Nanobody substitutions against a Bacillales cobalamin biosynthesis protein

The nanobody covered a patch of the target where the ends of two helices met neighboring loops and strands, a surface mixing aliphatic side chains, charged groups and accessible backbone. The target was a cobalamin biosynthesis protein from Bacillales, possibly just one domain of it. Structures and outcomes alike were computed, with every effect called from a predicted interface and nothing measured in a lab.

Target sequence: MTTWNLSETKHHVLICNGSSCMRKGGEEATQAFRDEITKLDLDSTIHTTRTRCNGRCKDACVAIVYPEGTWYKGLTPELSREIVQQHLVKGEIVEEAVIYQYENNSFTPPVNSKSIKGIEKPVKENV

Starting nanobody: EVQLVESGGGLVQAGGSLRLSCVASGIFYELDNMAWYRQPPGNERDWVATIILKKLIYADSVKGRFTVSRDNAKNTLYLQMNSLEPEDTATYYCWDISRKIWGQGTLVTVSS

In silico complex, binder last:
């Protein structure tokens, strides 16, 4: 049981370890993410959390980067290392793997994205 | 409301040194997640270095020759460039990673 001090955290990464993501190599992707952070000596500035399902299982394995609110799909060990090196170090989003970005007060797919739309959430109608 | 302005570029002979400055405008500006990029003539921007809090990370091509430093009292990020080579010729930009703001760039020309 660990209680980390997060005061110097500049990025928080949520890595999906739900059933579908784990079947698609989520453990290896998580470990590659963490190993790259440690290799670059960035553990004090980048915090990672293993999560249960995030509701995007067809995009497995999923990772989410804060504070930007960027959702990534298809995590592999290679993509995990690329996200650390490109997005978290250089500030360059790995655009080909993005499913959502937070822009203009909403989460939207990138321009020209062929993202999976997903199932519409129910809305209560007023009559 | 926030702007980044680079300066200190110019013409220098190979083997020489130059110090670039990136001044950030704005009250309570924090220079704790910044990068230097460069764009050689006719090419894409290349990453040079990143500062994230107290950590400094350099591209392999500049390690040992370039040093990033910061003066928070002046809201200024520096790039000290030593042992310059003609391949270092580029427009140099500072990039605020958190705010997604580019500076206007400063041209460095290294003559052989």
């Amino acid at each position: 049981m660990t209680t980390w001090n997060l005061s110097e955290t500049k990025h928080h990464v949520l890595i999906c370890n739900g059933s579908s993501c784990m079947r698609k190599g989520g453990e290896e992707a998580t470990q590659a993410f963490r190993d790259e952070i440690t290799k670059l000596d960035l553990d004090s500035t980048i915090h990672t959390t293993r999560t249960r399902c995030n509701g995007r299982c067809k995009d497995a394995c999923v990772a989410i980067v804060y504070p930007e609110g960027t959702w990534y799909k298809g995590l592999t060990p290679e993509l995990s290392r690329e996200i650390v090196q490109q997005h978290l170090v250089k500030g360059e989003i790995v655009e080909e793997a993005v499913i959502y970005q937070y822009e203009n007060n909403s989460f939207t797919p990138p321009v020209n994205s062929k993202s999976i739309k997903g199932i519409e959430k129910p809305v209560k109608e007023n009559v | 409301e926030v702007q980044l302005v680079e300066s200190g570029g110019g013409l220098v002979q190979a083997g020489g040194s130059l110090r670039l400055s990136c001044v950030a405008s704005g009250i309570f500006y924090e220079l704790d997640n910044m990068a230097w990029y460069r764009q050689p003539p006719g090419n894409e921007r290349d990453w040079v270095a990143t500062i994230i809090l107290k950590k400094l990370i350099y591209a392999d091509s500049v390690k040992g020759r370039f040093t990033v430093s910061r003066d928070n009292a002046k809201n200024t990020l520096y790039l000290q460039m030593n042992s310059l080579e003609p391949e270092d010729t580029a427009t140099y930009y500072c990039w605020d990673i958190s705010r997604k703001i580019w500076g206007q760039g400063t041209l460095v020309t290294v003559s052989s």

Numbering ran sequentially along each chain, without an antibody scheme. In the starting model, binder D32 in CDR1 formed a salt bridge with target K10. In CDR2, I52 and L53 lay against target K10 and T45, K55 paired with target D41, and I57 covered target L42 and V89. Binder T50 and framework Y37 hydrogen-bonded to the backbone of target V89 and K90, respectively, while I97 in CDR3 rested on target K90 and G91.

Each trial was built on the best design so far, the incumbent, and its substitutions were kept only if it ranked higher. Substitutions always refer to the binder.

Trial 1. In silico, the L53K+I57S variant's affinity declined sharply relative to the incumbent. The model could not place it reliably, leaving the new contacts unknown. Lysine may have been repelled by target K10, which L53 had touched, and serine offered little to cover target L42 and V89.

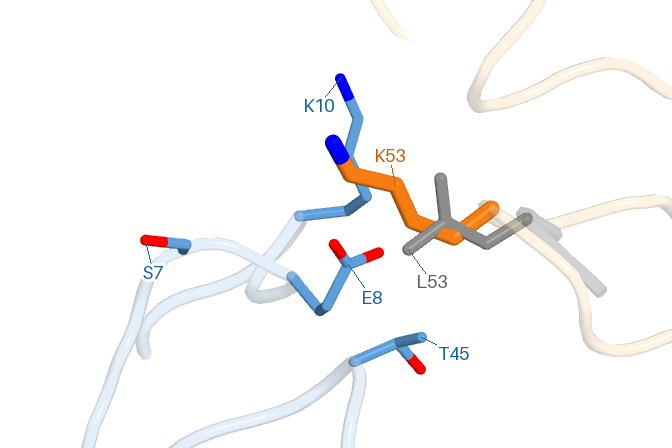
L53K near target E8, K10 and T45, with the old side chain gray, the new one orange and target residues blue. These views use one predicted model apiece and draw its polar contacts as dashes; only those that persist from model to model count as bonds in the text.

Trial 2. Under T50I+I97Q, the predicted interface became much weaker. No dependable binding arrangement emerged. T50 had both touched target V89 and hydrogen-bonded to its backbone, and isoleucine lacked the hydroxyl for such a bond. Glutamine also put a polar group where I97 had met target K90 and G91, so either change could have contributed.

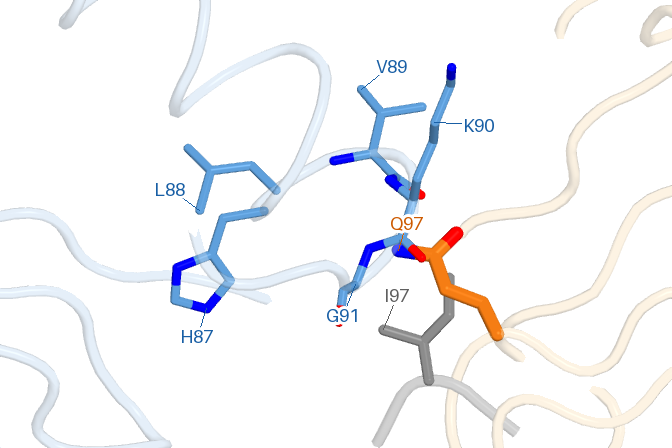
I97Q beside target V89, K90 and G91.

Trial 3. My read of the prediction for D32Y+I97F was a probable loss in affinity. Y32 only grazed target K10, giving up the aspartate's salt bridge. F97 added target V89 to the K90 and G91 contacts of isoleucine, but any benefit apparently fell short of replacing the charge pair.

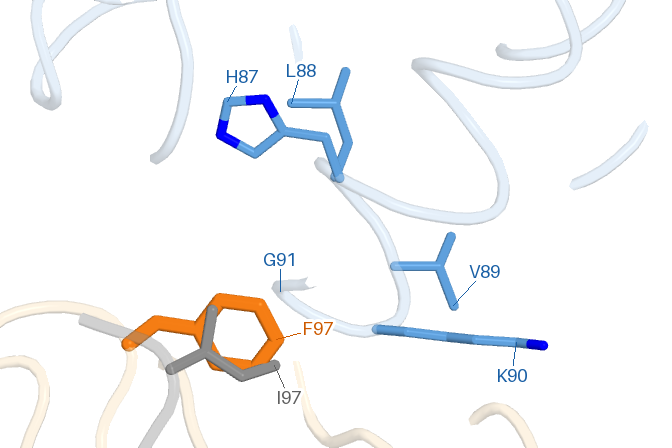
I97F with target V89, K90 and G91.

Trial 4. What D32E+I57T did to predicted binding was reduce it greatly. The variant found no convincing placement. Glutamate kept the charge that had paired with target K10 but carried it farther out, while threonine shrank the hydrocarbon covering target L42 and V89. Chemically modest changes were not necessarily safe here.

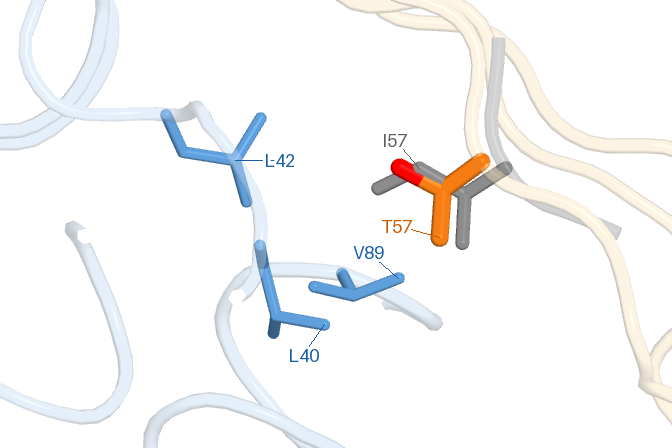
I57T facing target L40, L42 and V89.

Trial 5. The computed affinity of W95K+K100S was on par with the incumbent's. Both original CDR3 side chains had only skimmed the target. K95 gained a hydrogen bond to the backbone of target G91, and S100 made no lasting contact. Elsewhere, binder N33 engaged target K10 and H11 as binder W47 left target V89. The changes seemed to balance, and neither substitution was kept.

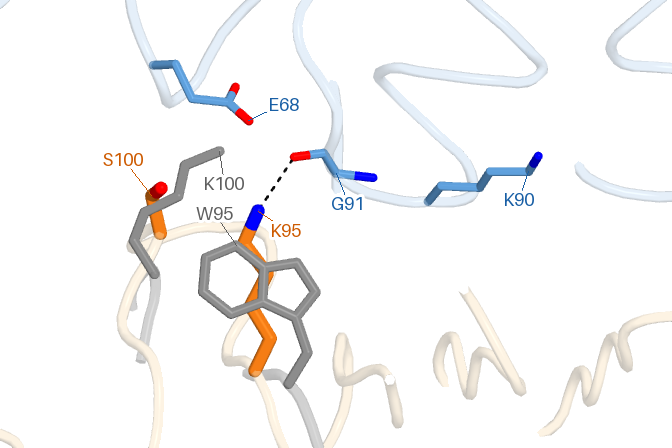
W95K+K100S near target E68, K90 and G91.

Trial 6. With I52Q+I97K, the modelled interface became neither stronger nor weaker. Q52 traded target K10 for L42 and hydrogen-bonded to target T45. K97 kept the old contacts and bonded to the backbone of target L88 and V89, whose helix-end carbonyls would suit an ammonium group. The new bonds may merely have repaid the cost of taking polar groups out of water.

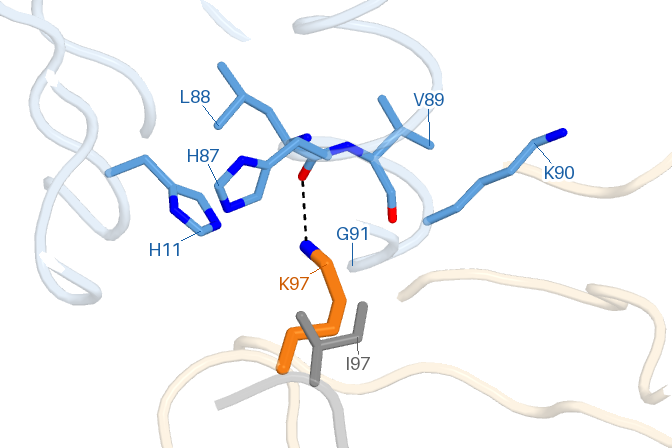
I97K beside target L88, V89, K90 and G91.

Trial 7. I read the model's result for I52K+I97L as probably no real difference. K52 left target K10, lay along L42 and T45, and hydrogen-bonded to target H11 and the L88 backbone. Against that, L97 sat more loosely than isoleucine had, and binder K55 lost its salt bridge to target D41. The starting design remained the incumbent.

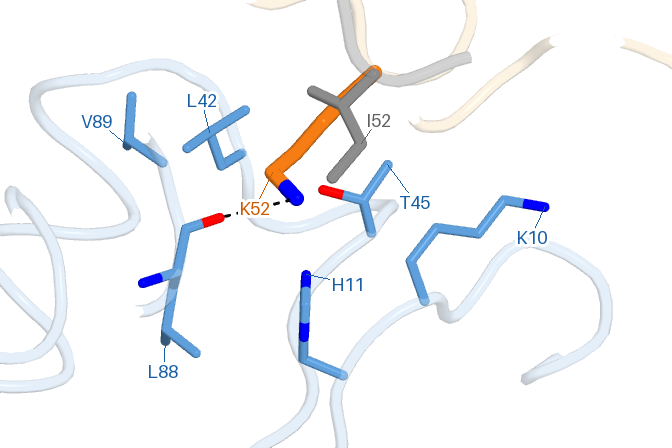
I52K among target H11, L42, T45 and L88.

Trial 8. The predicted effect of I52N+I57K was to reduce binding. N52 behaved much like the earlier glutamine, touching target L42 and bonding to T45. K57 reached target L40 and bonded to its backbone, but abandoned L42. A charged side chain was plausibly a poor cover for this aliphatic patch, even with a hydrogen bond.

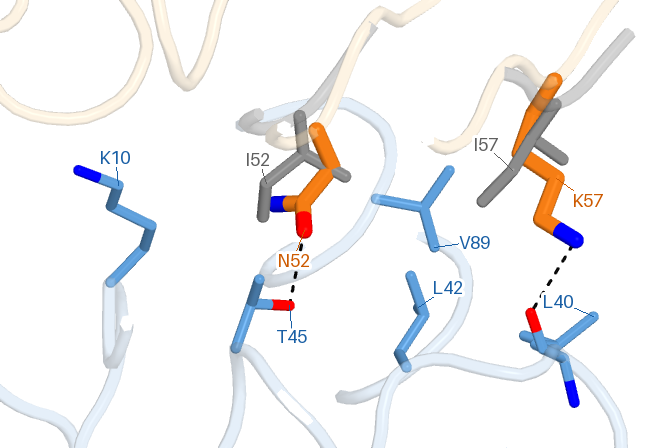
I52N+I57K with target L40, L42, T45 and V89.

Trial 9. In silico, affinity improved with I57F+K100R. F57 kept target L42 and V89 and added L40, its broad ring spanning the hydrophobic patch. R100 settled against target I93, whereas lysine had only brushed E68 and G91. Binder N33 picked up target K10, while binder I52 lost K10 and W47 lost V89. Either substitution could have supplied the gain, and both entered the new incumbent.

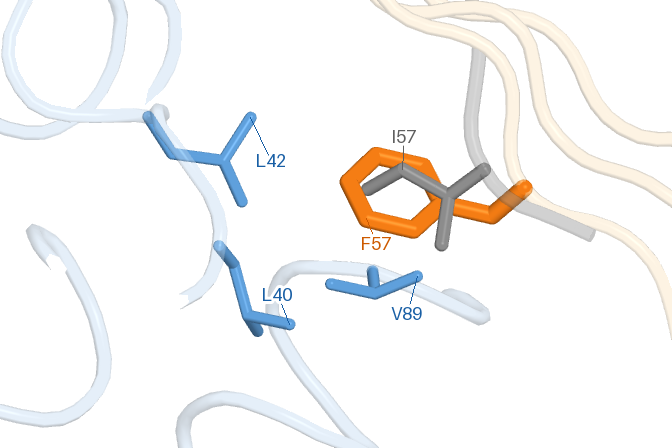
I57F over target L40, L42 and V89.

Trial 10. Under F57L+I97T, the computed interface became weaker. L57 held target L42 and V89 but no longer reached L40. T97 touched target G91 just as isoleucine had, so the smaller footprint at position 57 looked the likelier cause, although binder N33 also slipped off target K10.

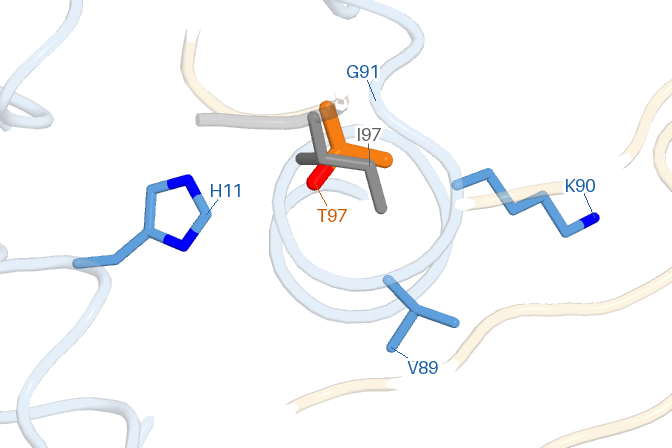
I97T near target K90 and G91.

Trial 11. For F57L+I97L, my read of the model was a probable drop in affinity. L57 again missed target L40, although L97 touched target K90 as well as G91. Seeing the decline with a different partner at position 97 strengthened the inference that the phenylalanine's reach mattered.

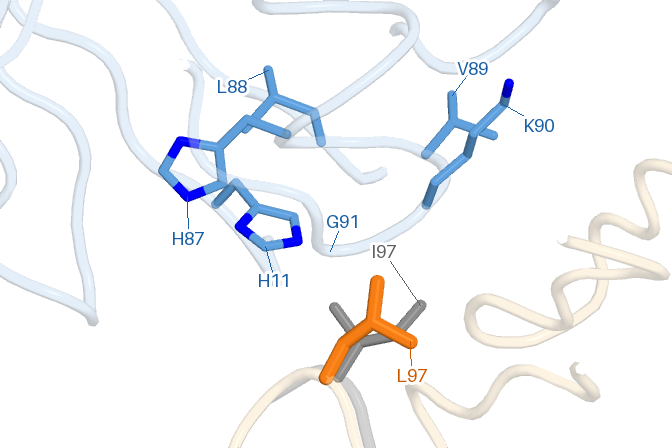
I97L next to target V89, K90 and G91.

Trial 12. What T50L+L53Y did to expected binding was cut it severely. The model settled on no trustworthy complex. Leucine, like isoleucine earlier, removed the hydroxyl at position 50 beside the target V89 backbone. Tyrosine may also have crowded target E8, K10 and T45, where L53 had lain.

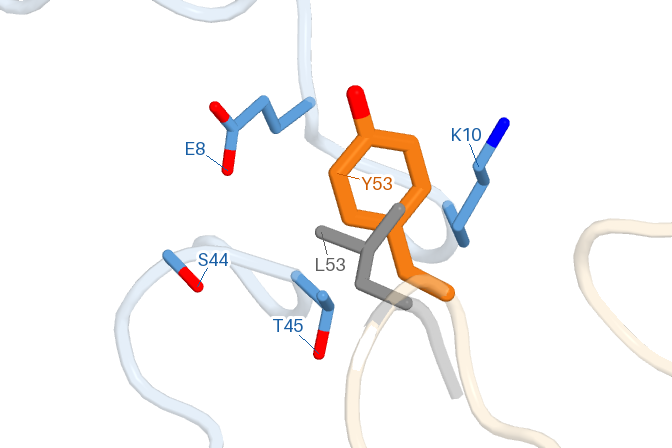
L53Y with target E8, K10 and T45.

Trial 13. The modelled affinity of K55R+R100G declined relative to the incumbent. K55 had by then been touching only target L42, and R55 added a salt bridge to target D41. G100 gave up the arginine's contact with target I93. Either that loss outweighed the bridge or a long side chain at position 55 was unhelpful.

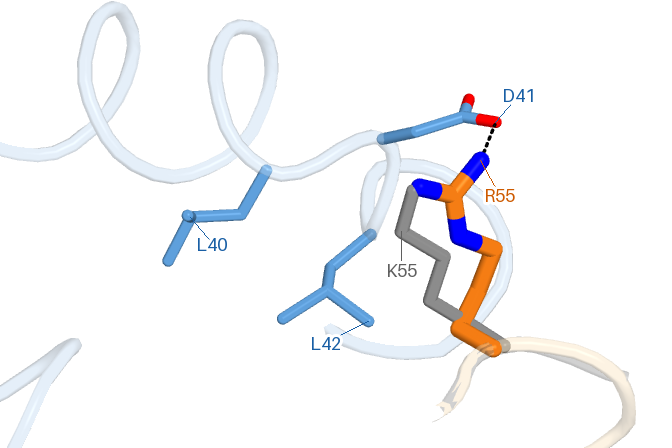
K55R beside target D41 and L42.

Trial 14. With I52G+I97Y, the predicted interface became far weaker. Its geometry was too uncertain to assign contacts. Glycine removed the side chain that had lain against target L42 and T45, possibly leaving a gap, and tyrosine may have been too bulky beside target G91.

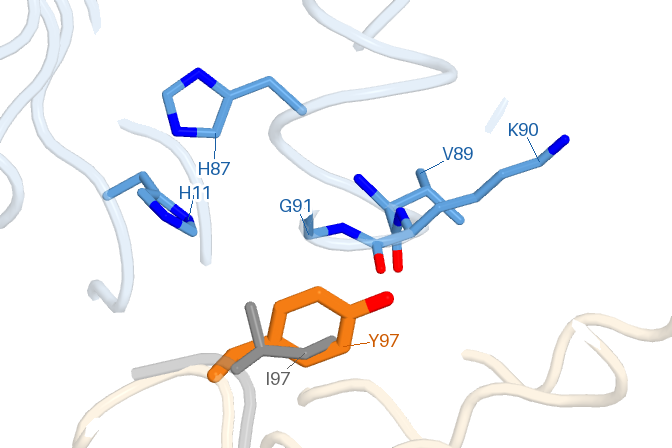
I97Y laid onto the earlier design's pose, near target V89, K90 and G91.

Trial 15. My read of the computation for L53G+K55T was a probable gain in affinity. G53 barely reached target K10 and T45, where leucine had made firm contact. T55 kept target L42 and added a hydrogen bond to the D41 backbone. Binder I52 regained target K10, and binder N33 bonded to target H11. Trimming CDR2 may have let the loop seat better, and both substitutions passed into the incumbent.

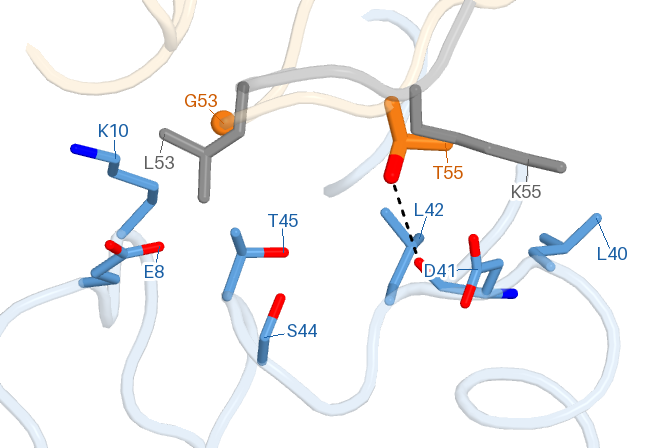
L53G+K55T with target K10, D41, L42 and T45.

Trial 16. The computed effect of G53S+T55M was to reduce binding. M55 lay against target D41 and L42 but lost threonine's backbone hydrogen bond. S53 only skimmed target E8 and T45, and binder I52 came away from target K10. The short hydroxyl side chain at 55, glycine's flexibility at 53, or both seemed to matter.

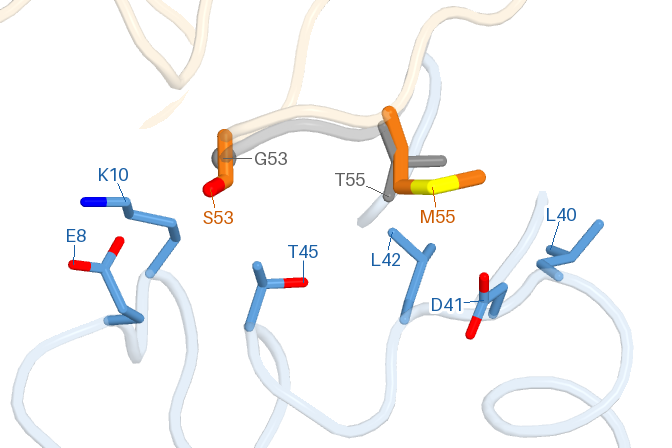
G53S+T55M near target E8, D41, L42 and T45.

Trial 17. In silico, affinity fell steeply with D32E+N33D. E32 hardly met target K10, losing the salt bridge despite keeping its charge. D33 still touched K10 but lost asparagine's hydrogen bond to target H11. Extra negative charge beside a lysine apparently could not substitute for the right length and bonding geometry.

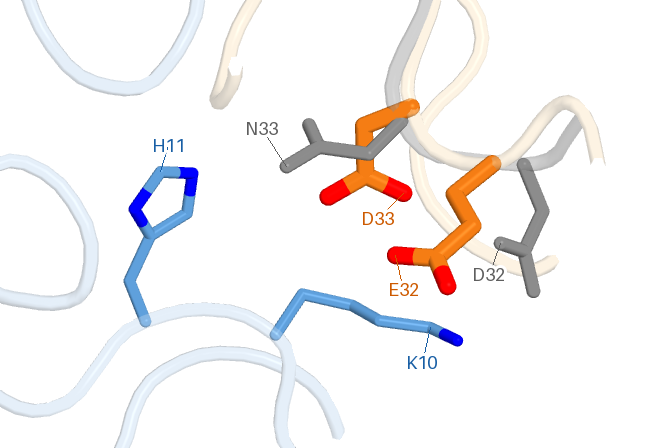
D32E+N33D facing target K10 and H11.

Trial 18. Under D32Y+F57V, the modelled interface became much weaker. Y32 leaned on target K10 but could not form the salt bridge. V57 retained only target V89, uncovering L40 and L42. Binder W47 regained V89, seemingly small compensation for weakening both the charged and the hydrophobic contacts.

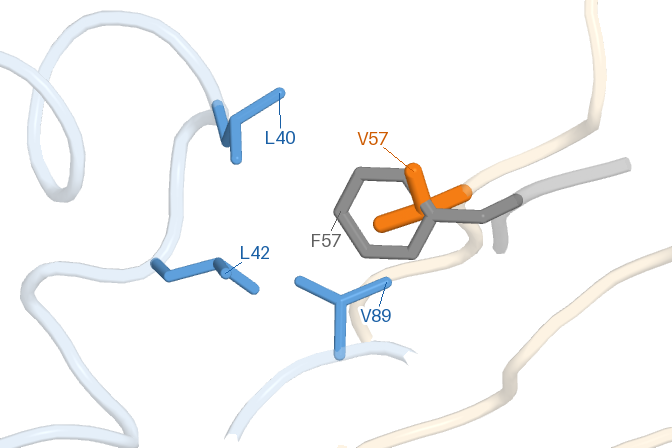
F57V with target L40, L42 and V89.

The best design came from trial 15 and carried L53G+K55T+I57F+K100R. It was predicted to bind far better than the start, with a confidently modelled interface. In that model, binder R100 touched target E68 and I93 and formed a salt bridge with E103, while binder S98 rested on target P67.

Final nanobody: EVQLVESGGGLVQAGGSLRLSCVASGIFYELDNMAWYRQPPGNERDWVATIIGKTLFYADSVKGRFTVSRDNAKNTLYLQMNSLEPEDTATYYCWDISRRIWGQGTLVTVSS

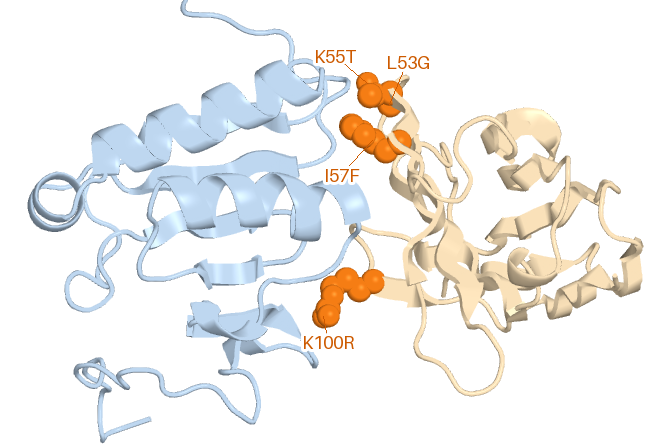
The whole final complex, with the target pale blue, the binder pale orange and side chains that differ from the start as orange spheres.

Because substitutions came in pairs, the preferences at individual positions remained inferences. The predictions favored a broad aromatic side chain at binder position 57 to cover target L40, L42 and V89, and every variant with a smaller or polar replacement there lost ground. They favored aspartate at 32 for target K10 and asparagine at 33 for target H11. Target backbone was best served by short hydroxyl side chains, T50 for V89 and T55 for D41, while framework Y37 bonded to target K90 and E92 in both the starting and final models.

The predictions also favored glycine at 53, arginine at 100 toward target I93 and E103, and a substantial side chain at 52 against target L42 and T45. Isoleucine was never bettered at 52 or 97, though some variants with long polar replacements held level. The changes to avoid were lengthening or neutralizing D32, removing the hydroxyl at 50, adding bulk at 53, placing an aromatic ring at 97, and giving up hydrophobic coverage for an extra hydrogen bond.